Scientist: The target is an SRPBCC domain-containing protein from Nocardioides, possibly just one domain of it: MSRTDQPFSVAYSLSRLLPADPCAVFAAWTTATGLAAWLGPEEYDVPSGRAVMDARAGGTWGLVMVAPDGSESRLGGKVREVDHPRRLVLTTGDPANTAGDTASVVTLQLVSAGDGTSMHFHQAGVNTSSEHAEQARQGWLHFFDRLERHLRST

The starting design is a 69-residue minibinder: QKEEEKIRKQLEKMLKAMEKSGFEKLAEKIKEKIEKDPSFKNLKRLLHRLWLAFFFHFIDAEAIEKILQ

Structure prediction before any mutation:
């Protein structure tokens, strides 16, 4: 099966009602300690001391995820836009290539919703398969469950 | 028990999606890894590594295979 070279042919959106105000949700995304607390599979350790989140246009973000067997996975990218507490745009990188190549663009928009926040999440990547987007979407749904638990504990 | 059932279902969905998206050979290799070690720990390990691979939009089977080692 061949893939076509079509920019943004694979994109999806998610909306999630979260039990915290927009500033708290924004902090969970835009601080190293916040990101390290929720981003990644449940069994992984994400040391906040090895996390970076420079929440400004042109900044860098990154995490090290440590699996139970001690193996490490690195996630990261660039921060493109920060409009506290409303909007964040960041990129993700190819874990095999950390030279700054963009694998996807994540866009968050946060809107106050009663006592909580309606978080609109959008991710667009360079791959061309809707099946790959569904895999990514399922991963984010799992991570958002962790985000919700993190917000409830703070 | 409940968590194991959820992990198994999610892994099965992912394998089916891989078969539909041009990763049939890799899906077969993962099925072989499951057959060799069907423990819940291994199922969870495989699913979580696949989530990481697809979380960042990897479409290169060789790179995904490395992550699954």
């Amino acid at each position: 099966m061949s893939r076509t070279d079509q920019p943004f042919s694979v994109a999806y959106s998610l909306s999630r009602l979260l039990p915290a105000d927009p500033c708290a949700v924004f902090a969970a995304w835009t601080t190293a300690t916040g990101l390290a607390a929720w981003l990644g599979p449940e069994e992984y350790d994400v040391p906040s001391g090895r996390a970076v989140m420079d929440a400004r246009a042109g900044g860098t973000w990154g995490l090290v995820m440590v699996a139970p067997d001690g193996s490490e996975s690195r996630l990261g990218g660039k921060v493109r836009e920060v409009d506290h507490p409303r909007r964040l745009v960041l990129t993700t990188g190819d874990p095999a290539n950390t030279a700054g190549d963009t694998a996807s663009v994540v866009t968050l928009q946060l809107v106050s919703a009663g006592d909580g926040t309606s978080m609109h999440f959008h991710q667009a990547g360079v791959n061309t398969s809707s099946e790959h987007a569904e895999q990514a979407r399922q991963g984010w749904l799992h991570f958002f469950d962790r985000l919700e638990r993190h917000l409830r504990s703070t | 028990q409940k968590e194991e059932e959820k992990i198994r279902k999610q892994l099965e969905k992912m394998l089916k999606a891989m078969e539909k998206s041009g990763f049939e050979k890799l899906a077969e290799k993962i099925k072989e890894k499951i057959e060799k070690d069907p423990s819940f720990k291994n199922l969870k390990r495989l699913l979580h590594r696949l989530w990481l691979a697809f979380f960042f939009h990897f479409i290169d089977a060789e790179a995904i295979e490395k992550i699954l080692q």

What is the site like?

Colleague: It spans target strands, loops and a helical stretch from Glu131 to Phe143, mixing hydrophobic, polar and acidic residues. The starting design has no reliable pose there. Every structure and binding effect here is a model's prediction, with no assay behind it.

Scientist: Is the Phe23Leu mutant worse at binding than the starting design?

Colleague: No, it is predicted to be equivalent. This binder loop position loses its ring but stays hydrophobic, and the pose remains uncertain. The starting design stays the current lead.

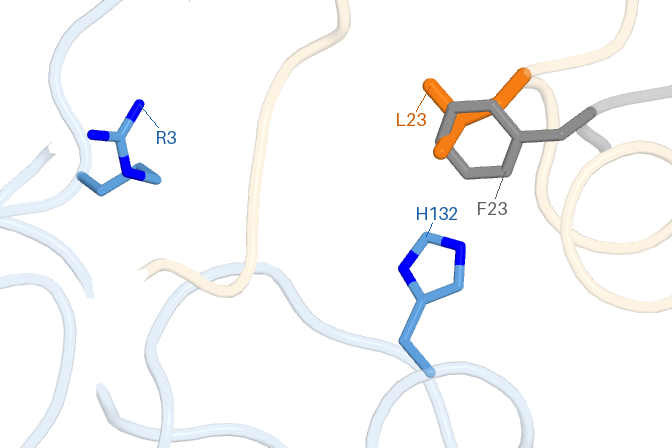
Phe23Leu near target Arg3 and His132, with the old side chain gray, the new one orange and target residues blue. Only one of the repeated predictions is pictured each time, with dashes for its possible hydrogen bonds; the text follows the consensus of the predictions, so the two can differ.

Scientist: Is His57Gln a tighter or a looser binder than the current lead?

Colleague: Neither; predicted affinity is about the same. Glutamine, like histidine, can donate and accept hydrogen bonds, but no partner can be trusted for either in this binder loop. His57 stays.

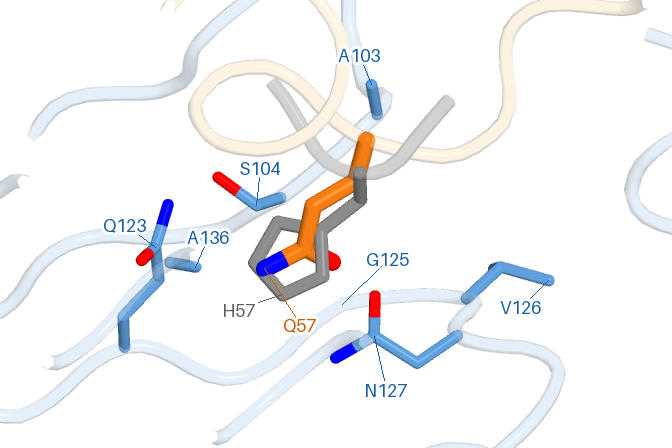
His57Gln with target Ala103, Ser104 and Gln123.

Scientist: With Phe58Val/Ile59Val, would the complex be more or less stable?

Colleague: About equally stable, in the model. Trimming these two hydrophobic loop residues leaves the binder's placement unresolved, and neither edit is kept.

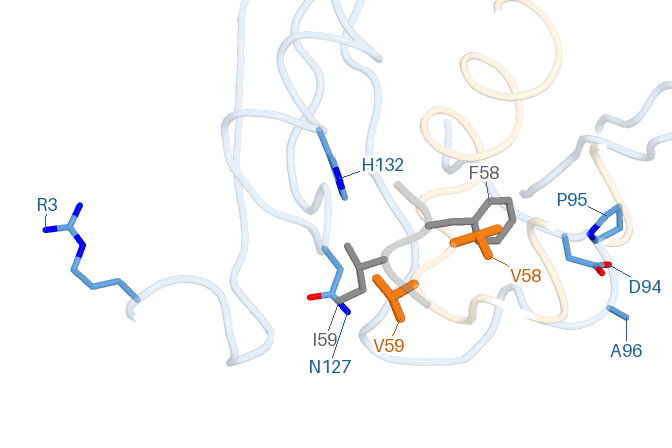
Phe58Val/Ile59Val with target Asp94, Pro95, Asn127 and His132.

Scientist: Does Leu52Gln bind worse than the current lead?

Colleague: Yes, it is predicted to be worse, so Leu52 stays. The edit puts a polar amide into a hydrophobic stretch of the binder's third helix. Burying an unpaired amide is costly, though without a dependable pose that explanation is a guess.

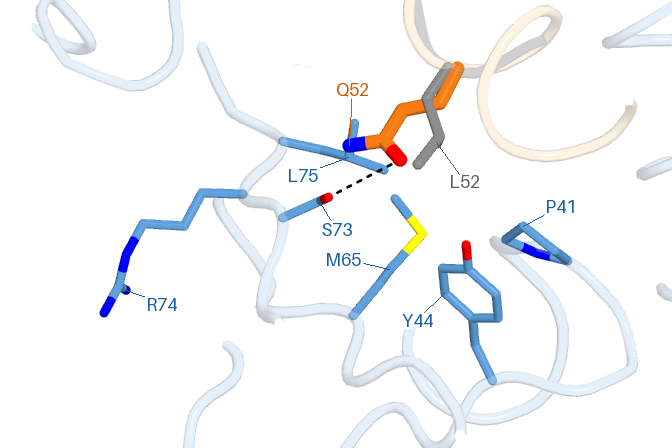
Leu52Gln with target Pro41, Tyr44, Met65 and Leu75.

Scientist: Is Lys13Arg tighter or looser?

Colleague: Neither, by prediction. The binder's first helix keeps its positive charge, and the docking is still unclear. The edit is dropped.

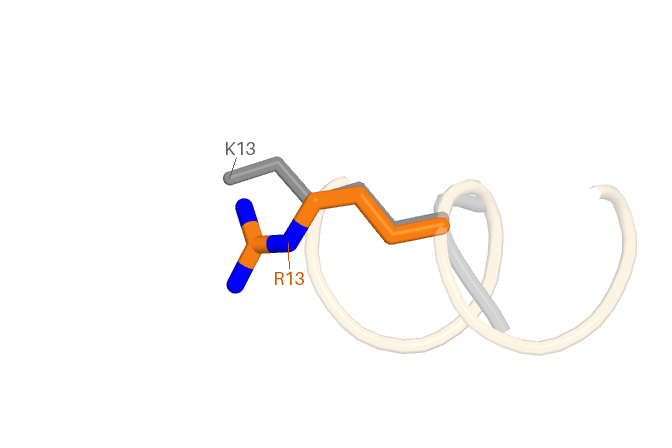
Lys13Arg, with the old binder laid onto the new pose and no target residue close enough to draw.

Scientist: Would Leu52Val/Phe56Tyr make the complex more or less stable?

Colleague: Its computed stability is about the same. In the third helix, position 52 shrinks but stays hydrophobic, while position 56 gains a hydroxyl. No firm pose emerges, and the current lead stands.

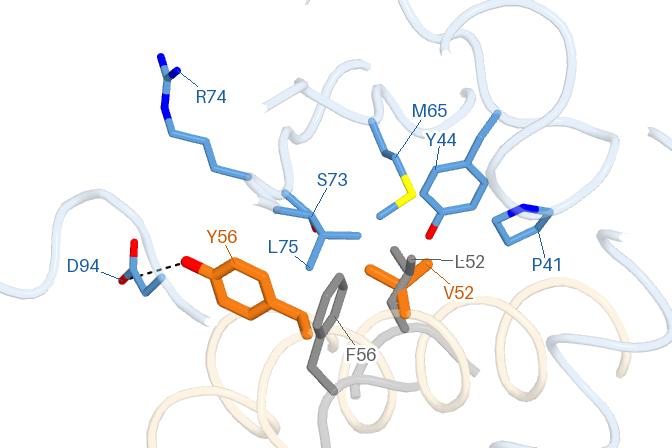
Leu52Val/Phe56Tyr with target Pro41, Tyr44, Met65, Leu75 and Asp94.

Scientist: Is Phe23Leu/Arg49Ser a worse binder?

Colleague: No, the model rates it equivalent. The earlier loop edit now comes with the loss of a long, positive side chain from the third helix. With the binder still unplaced, this says little about what Arg49 can do. Neither edit is kept.

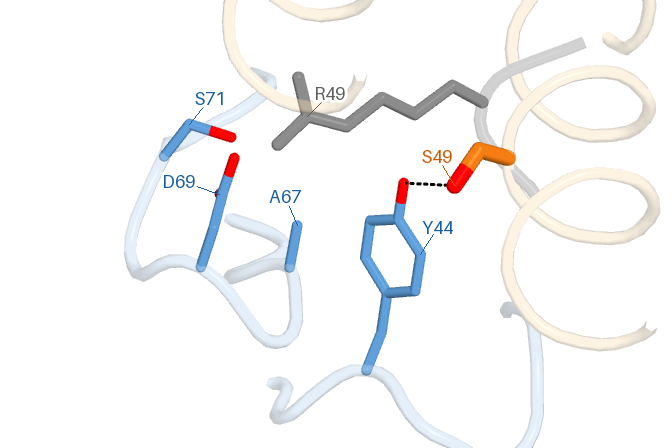
Arg49Ser with target Tyr44, Ala67, Asp69 and Ser71.

Scientist: Is Leu52Ser/Phe54Thr tighter or looser than the current lead?

Colleague: Looser, by prediction, so both are dropped. Two large hydrophobic residues in the third helix become small and polar. The loss fits the glutamine result at 52, but Thr54 could also contribute, and there are no trustworthy contacts to consult.

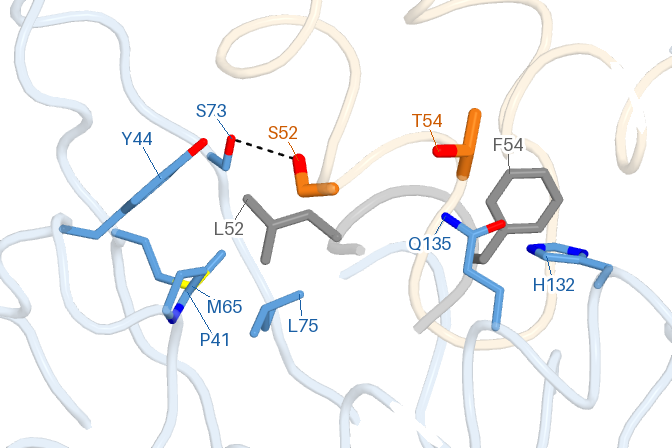
Leu52Ser/Phe54Thr with target Tyr44, Met65, Leu75, His132 and Gln135.

Scientist: If Phe58Leu goes in, is the complex more or less stable?

Colleague: About equally stable, as modelled. Replacing this loop's aromatic ring with an aliphatic side chain leaves the pose in doubt, and Phe58 stays.

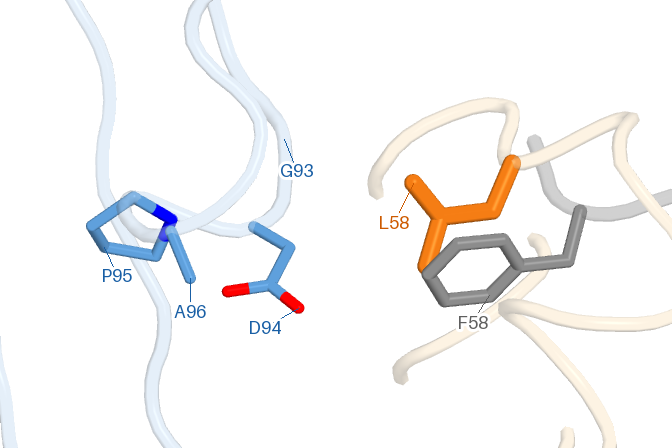
Phe58Leu with target Gly93, Asp94, Pro95 and Ala96.

Scientist: Does Ala17Gly bind worse?

Colleague: No, predicted binding is much the same. Glycine removes a methyl group from the first helix and generally makes helices more flexible, but the binder still has no settled position. Ala17 stays.

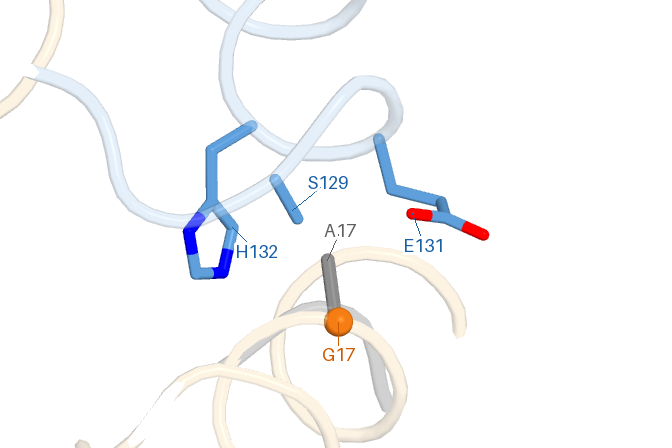
Ala17Gly near target Ser129, Glu131 and His132, with the old binder laid onto the new pose.

Scientist: Is Phe55Ala a tighter or a looser binder?

Colleague: Far tighter, in the prediction, and it becomes the current lead. The binder now has a well-defined pose. Ala55, in the third helix, rests against target Trp140 and Phe143, and its backbone hydrogen-bonds to target Gln123 and Trp140.

Scientist: Why would a smaller side chain help?

Colleague: Backbone hydrogen bonds require a close approach. Phenylalanine was probably too bulky to allow it, whereas alanine fits against the target's rings and also suits a helix. That is an inference, since there is no reliable earlier pose to compare.

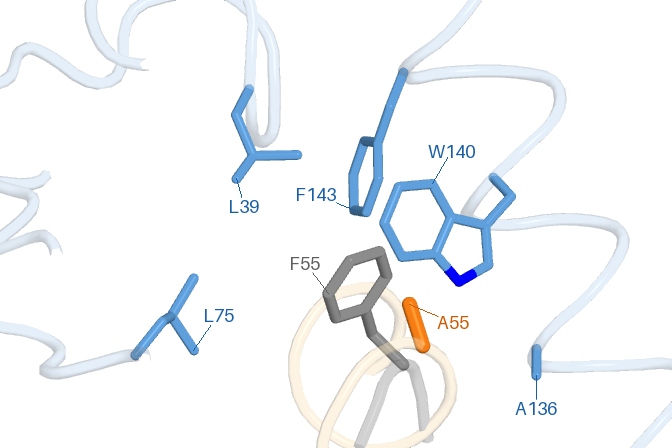
Phe55Ala with target Leu39, Leu75, Ala136, Trp140 and Phe143.

Scientist: Would adding Phe54Tyr make the complex more or less stable?

Colleague: More stable, as computed, so Tyr54 joins Ala55 in the current lead. Both the old and new rings lie against His132, Gln135 and Ala136 on the target helix. A hydroxyl may suit that partly polar surface, but the partners are unchanged, so the contacts alone don't explain the gain.

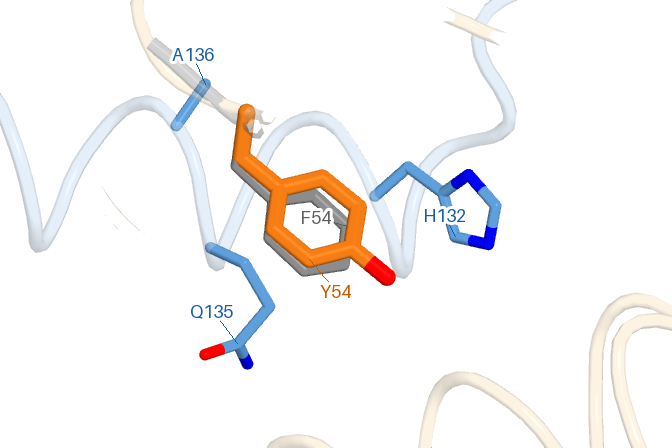
Phe54Tyr with target His132, Gln135 and Ala136.

Scientist: Is Tyr54Phe/His57Gly worse at binding than the current lead?

Colleague: No, it is predicted to be equivalent. The binder's Phe54 keeps the same partners as tyrosine. His57 had packed against target Ala103, Ser104, Gln123 and Thr128 and hydrogen-bonded to Gln123, whereas glycine only grazes target Ala103 and Val126.

Scientist: So losing those contacts costs nothing?

Colleague: Nothing evident for the pair. Tyrosine was preferred at 54 before, so glycine's flexibility might be compensating, but its effect isn't isolated. The current lead keeps Tyr54 and His57.

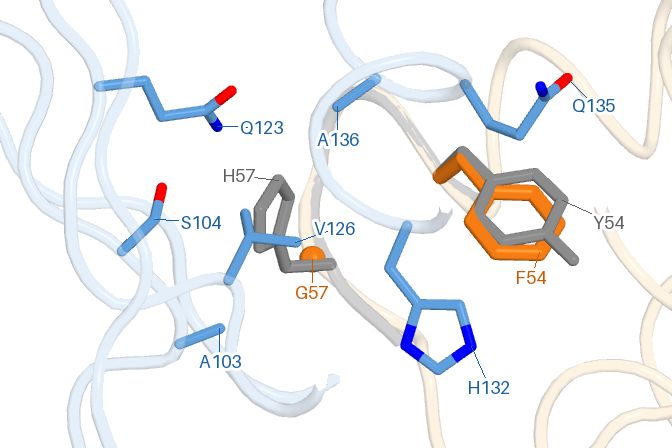
Tyr54Phe/His57Gly with target Ala103, Ser104, Gln123, His132 and Gln135.

Scientist: Is His48Asp/Leu52Ile tighter or looser?

Colleague: Neither; modelled affinity matches the current lead, which stands. In the third helix, Asp48 retains histidine's packing on target Pro41 and Tyr44 but brings a negative charge near target Glu43. The binder's Lys44 also loses its salt bridge to that glutamate. Meanwhile Ile52 keeps leucine's contacts with target Pro41, Tyr44 and Met65 and adds Leu75, and the binder's Gln10 gains a hydrogen bond to target Gln135. The gains and losses may cancel.

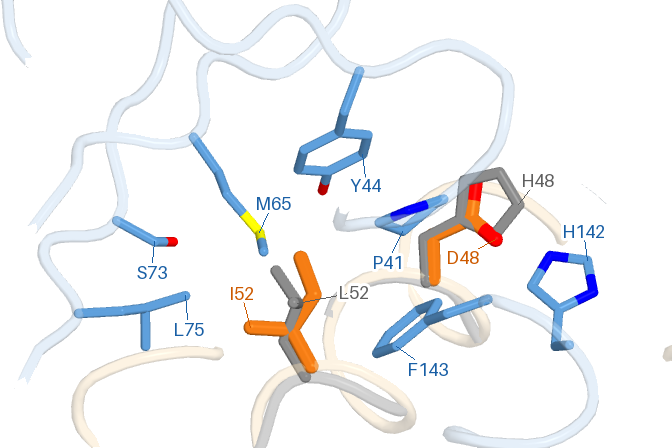
His48Asp/Leu52Ile with target Pro41, Tyr44, Met65 and Leu75.

Scientist: With Ile59Val alone, would the complex be more or less stable?

Colleague: About equally stable, the model says. Isoleucine in this binder loop leans on target Asn127, while the shorter valine just brushes target Ala103 and His132. The Asn127 contact seems to be worth little. The current lead is unchanged.

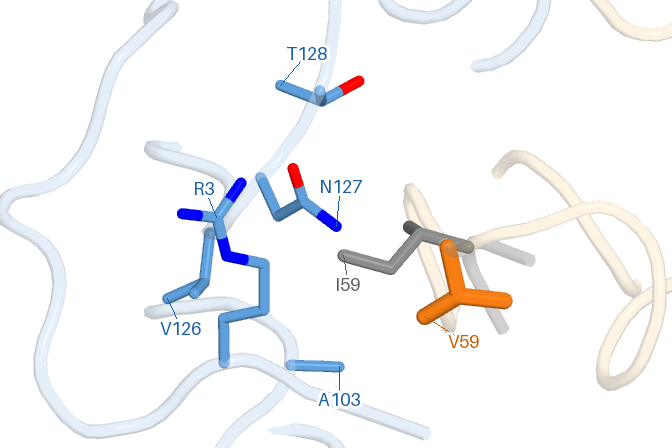
Ile59Val with target Ala103, Val126, Asn127 and Thr128.

Scientist: Does Lys13Pro/Ile59Val bind worse?

Colleague: No, it is predicted to bind better, and both edits enter the current lead. Pro13 hardly touches target Gln135, just like the lysine before it, and Val59 gives up target Asn127 without finding a lasting partner. The new contacts are elsewhere. The binder's Lys20 forms a salt bridge with target Glu131, and its Arg45 packs on target Asp69 and forms a salt bridge with it. In exchange, binder Phe23 leaves target His132, and binder Arg49 loses a hydrogen bond to target Ser71.

Scientist: Which edit is responsible?

Colleague: Ile59Val alone was neutral, which points to the proline or the combination. Proline tends to bend or disrupt a helix, so it may reshape the first helix and adjust how the binder sits, bringing those charges together. The effect looks indirect.

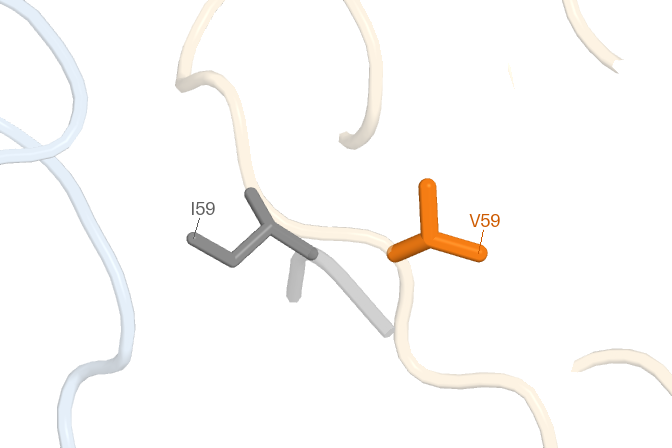
Ile59Val, with the old binder laid onto the new pose and no target residue close enough to draw.

Scientist: Is Leu52Tyr/His57Leu a tighter or a looser binder?

Colleague: Far looser, by prediction, and the pose shifts. The binder's Leu52 had nestled among target Pro41, Tyr44, Met65, Leu75 and Phe143. Tyrosine keeps most of those but trades Tyr44 for Gly40. Leu57 still packs on target Ser104 and Gln123 but cannot make histidine's hydrogen bond to Gln123.

The binder's Lys44 and Arg45 lose their salt bridges to target Glu43 and Asp69, and its Asp60 comes near target Asp94, a like charge. A new hydrogen bond and packing between binder Arg49 and target Tyr44 evidently don't compensate. Both edits are dropped.

Scientist: Is the missing hydrogen bond at 57 to blame?

Colleague: Probably not by itself, since the glycine mutant lacked it too. Tyrosine may be too large for the hydrophobic pocket around 52, or leucine may fit poorly at 57. This pair can't separate the two.

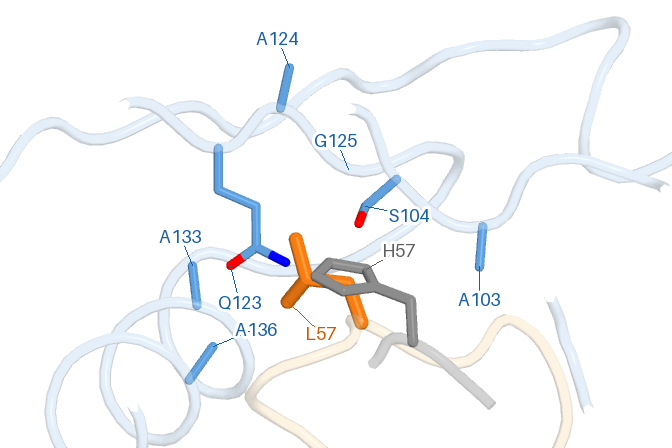
His57Leu with target Ala103, Ser104, Gln123 and Ala136.

Scientist: Would Arg45Leu make the complex more or less stable?

Colleague: Less stable, as computed, so Arg45 stays. Leucine in the third helix still packs on target Pro68 and Asp69 but cannot form the salt bridge. The binder's Arg49 takes over Asp69 and hydrogen-bonds to target Ser71, abandoning its hydrogen bonds to target Ser73 and the backbone of Glu72. Binder Phe58 also gains packing on target Gln123. It seems that one arginine cannot cover the work of two.

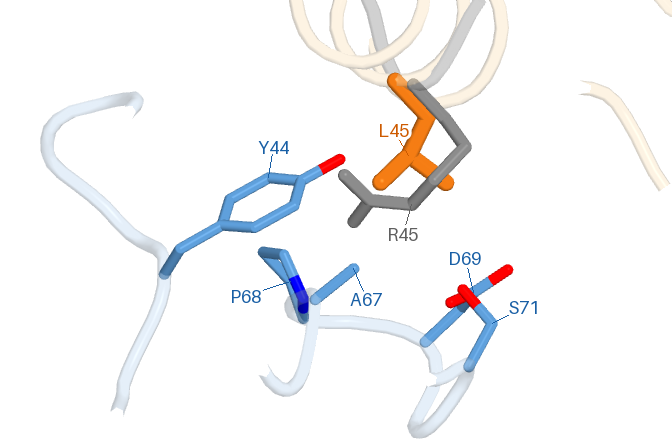
Arg45Leu with target Tyr44, Pro68, Asp69 and Ser71.

Scientist: Is Arg45Lys worse at binding than the current lead?

Colleague: No, it is predicted to be equivalent, and the current lead stands. Lysine loses the packing on target Pro68 but keeps the salt bridge to Asp69. Leucine did the reverse and fared worse, which suggests that charge matters more here than packing.

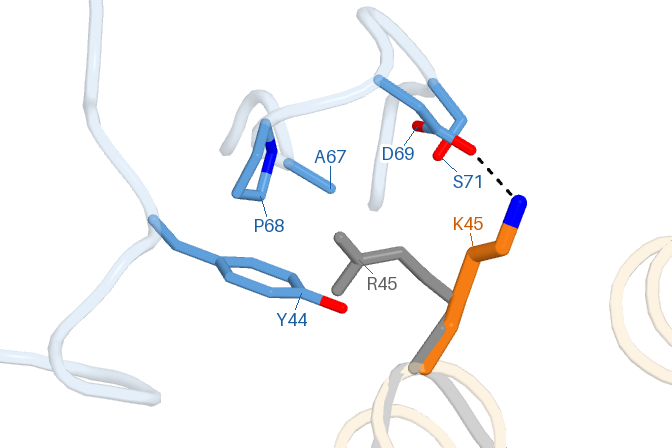
Arg45Lys with target Tyr44, Pro68, Asp69 and Ser71.

Scientist: Which design comes out best overall?

Colleague: The one carrying Lys13Pro/Phe54Tyr/Phe55Ala/Ile59Val, which has a confidently modelled interface and is predicted to bind far better than the start: QKEEEKIRKQLEPMLKAMEKSGFEKLAEKIKEKIEKDPSFKNLKRLLHRLWLAYAFHFVDAEAIEKILQ

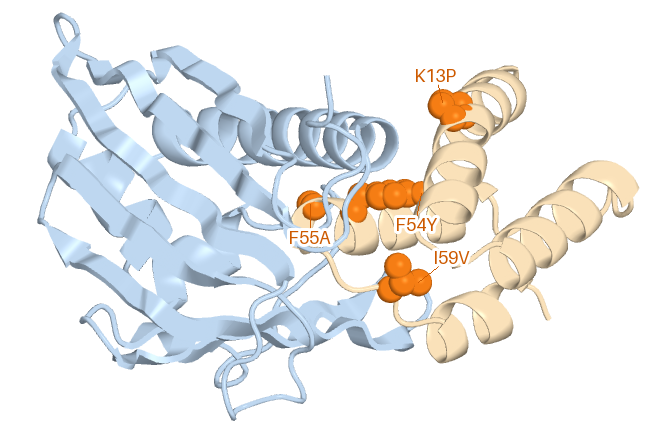
The whole final complex, with the target pale blue, the binder pale orange and the side chains that differ from the start as orange spheres.

Scientist: What does this target want from a binder?

Colleague: The predictions favor a close-fitting third helix with a small residue at binder position 55, where alanine meets target Trp140 and Phe143 and the backbone can hydrogen-bond. Large hydrophobic side chains surround it. The binder's Trp51 packs on target Pro41, Gly139, His142 and Phe143, and its Phe56 reaches target Leu39, Trp61, Leu75, Trp140 and Phe143, with backbone hydrogen bonds to Thr92 and Gly93. Neither was edited alone, so their importance is inferred from contacts.

At binder position 52, the model favors a medium aliphatic side chain such as leucine, facing target Tyr44, Met65 and Leu75. At 54 it favors tyrosine, along the target helix. In the binder's following loop, His57 bonds to target Gln123 and Phe58 rests on target Gly93 to Pro95, though His57 appears replaceable and position 59 contributes little.

Scientist: And around that core, what should go in or stay out?

Colleague: The predictions favor positive charges facing the target's acids: arginine or lysine at binder position 45 for Asp69, with Lys44 opposite Glu43 and Lys20 opposite Glu131. That leaves the binder's Arg49 free to hydrogen-bond to target Glu72 and Ser73. Pro13 may help position things, though it was only seen together with Val59. The predictions argue against a bulky ring at 55, a polar residue at 52, tyrosine at 52 combined with leucine at 57, and giving up the positive charge at 45.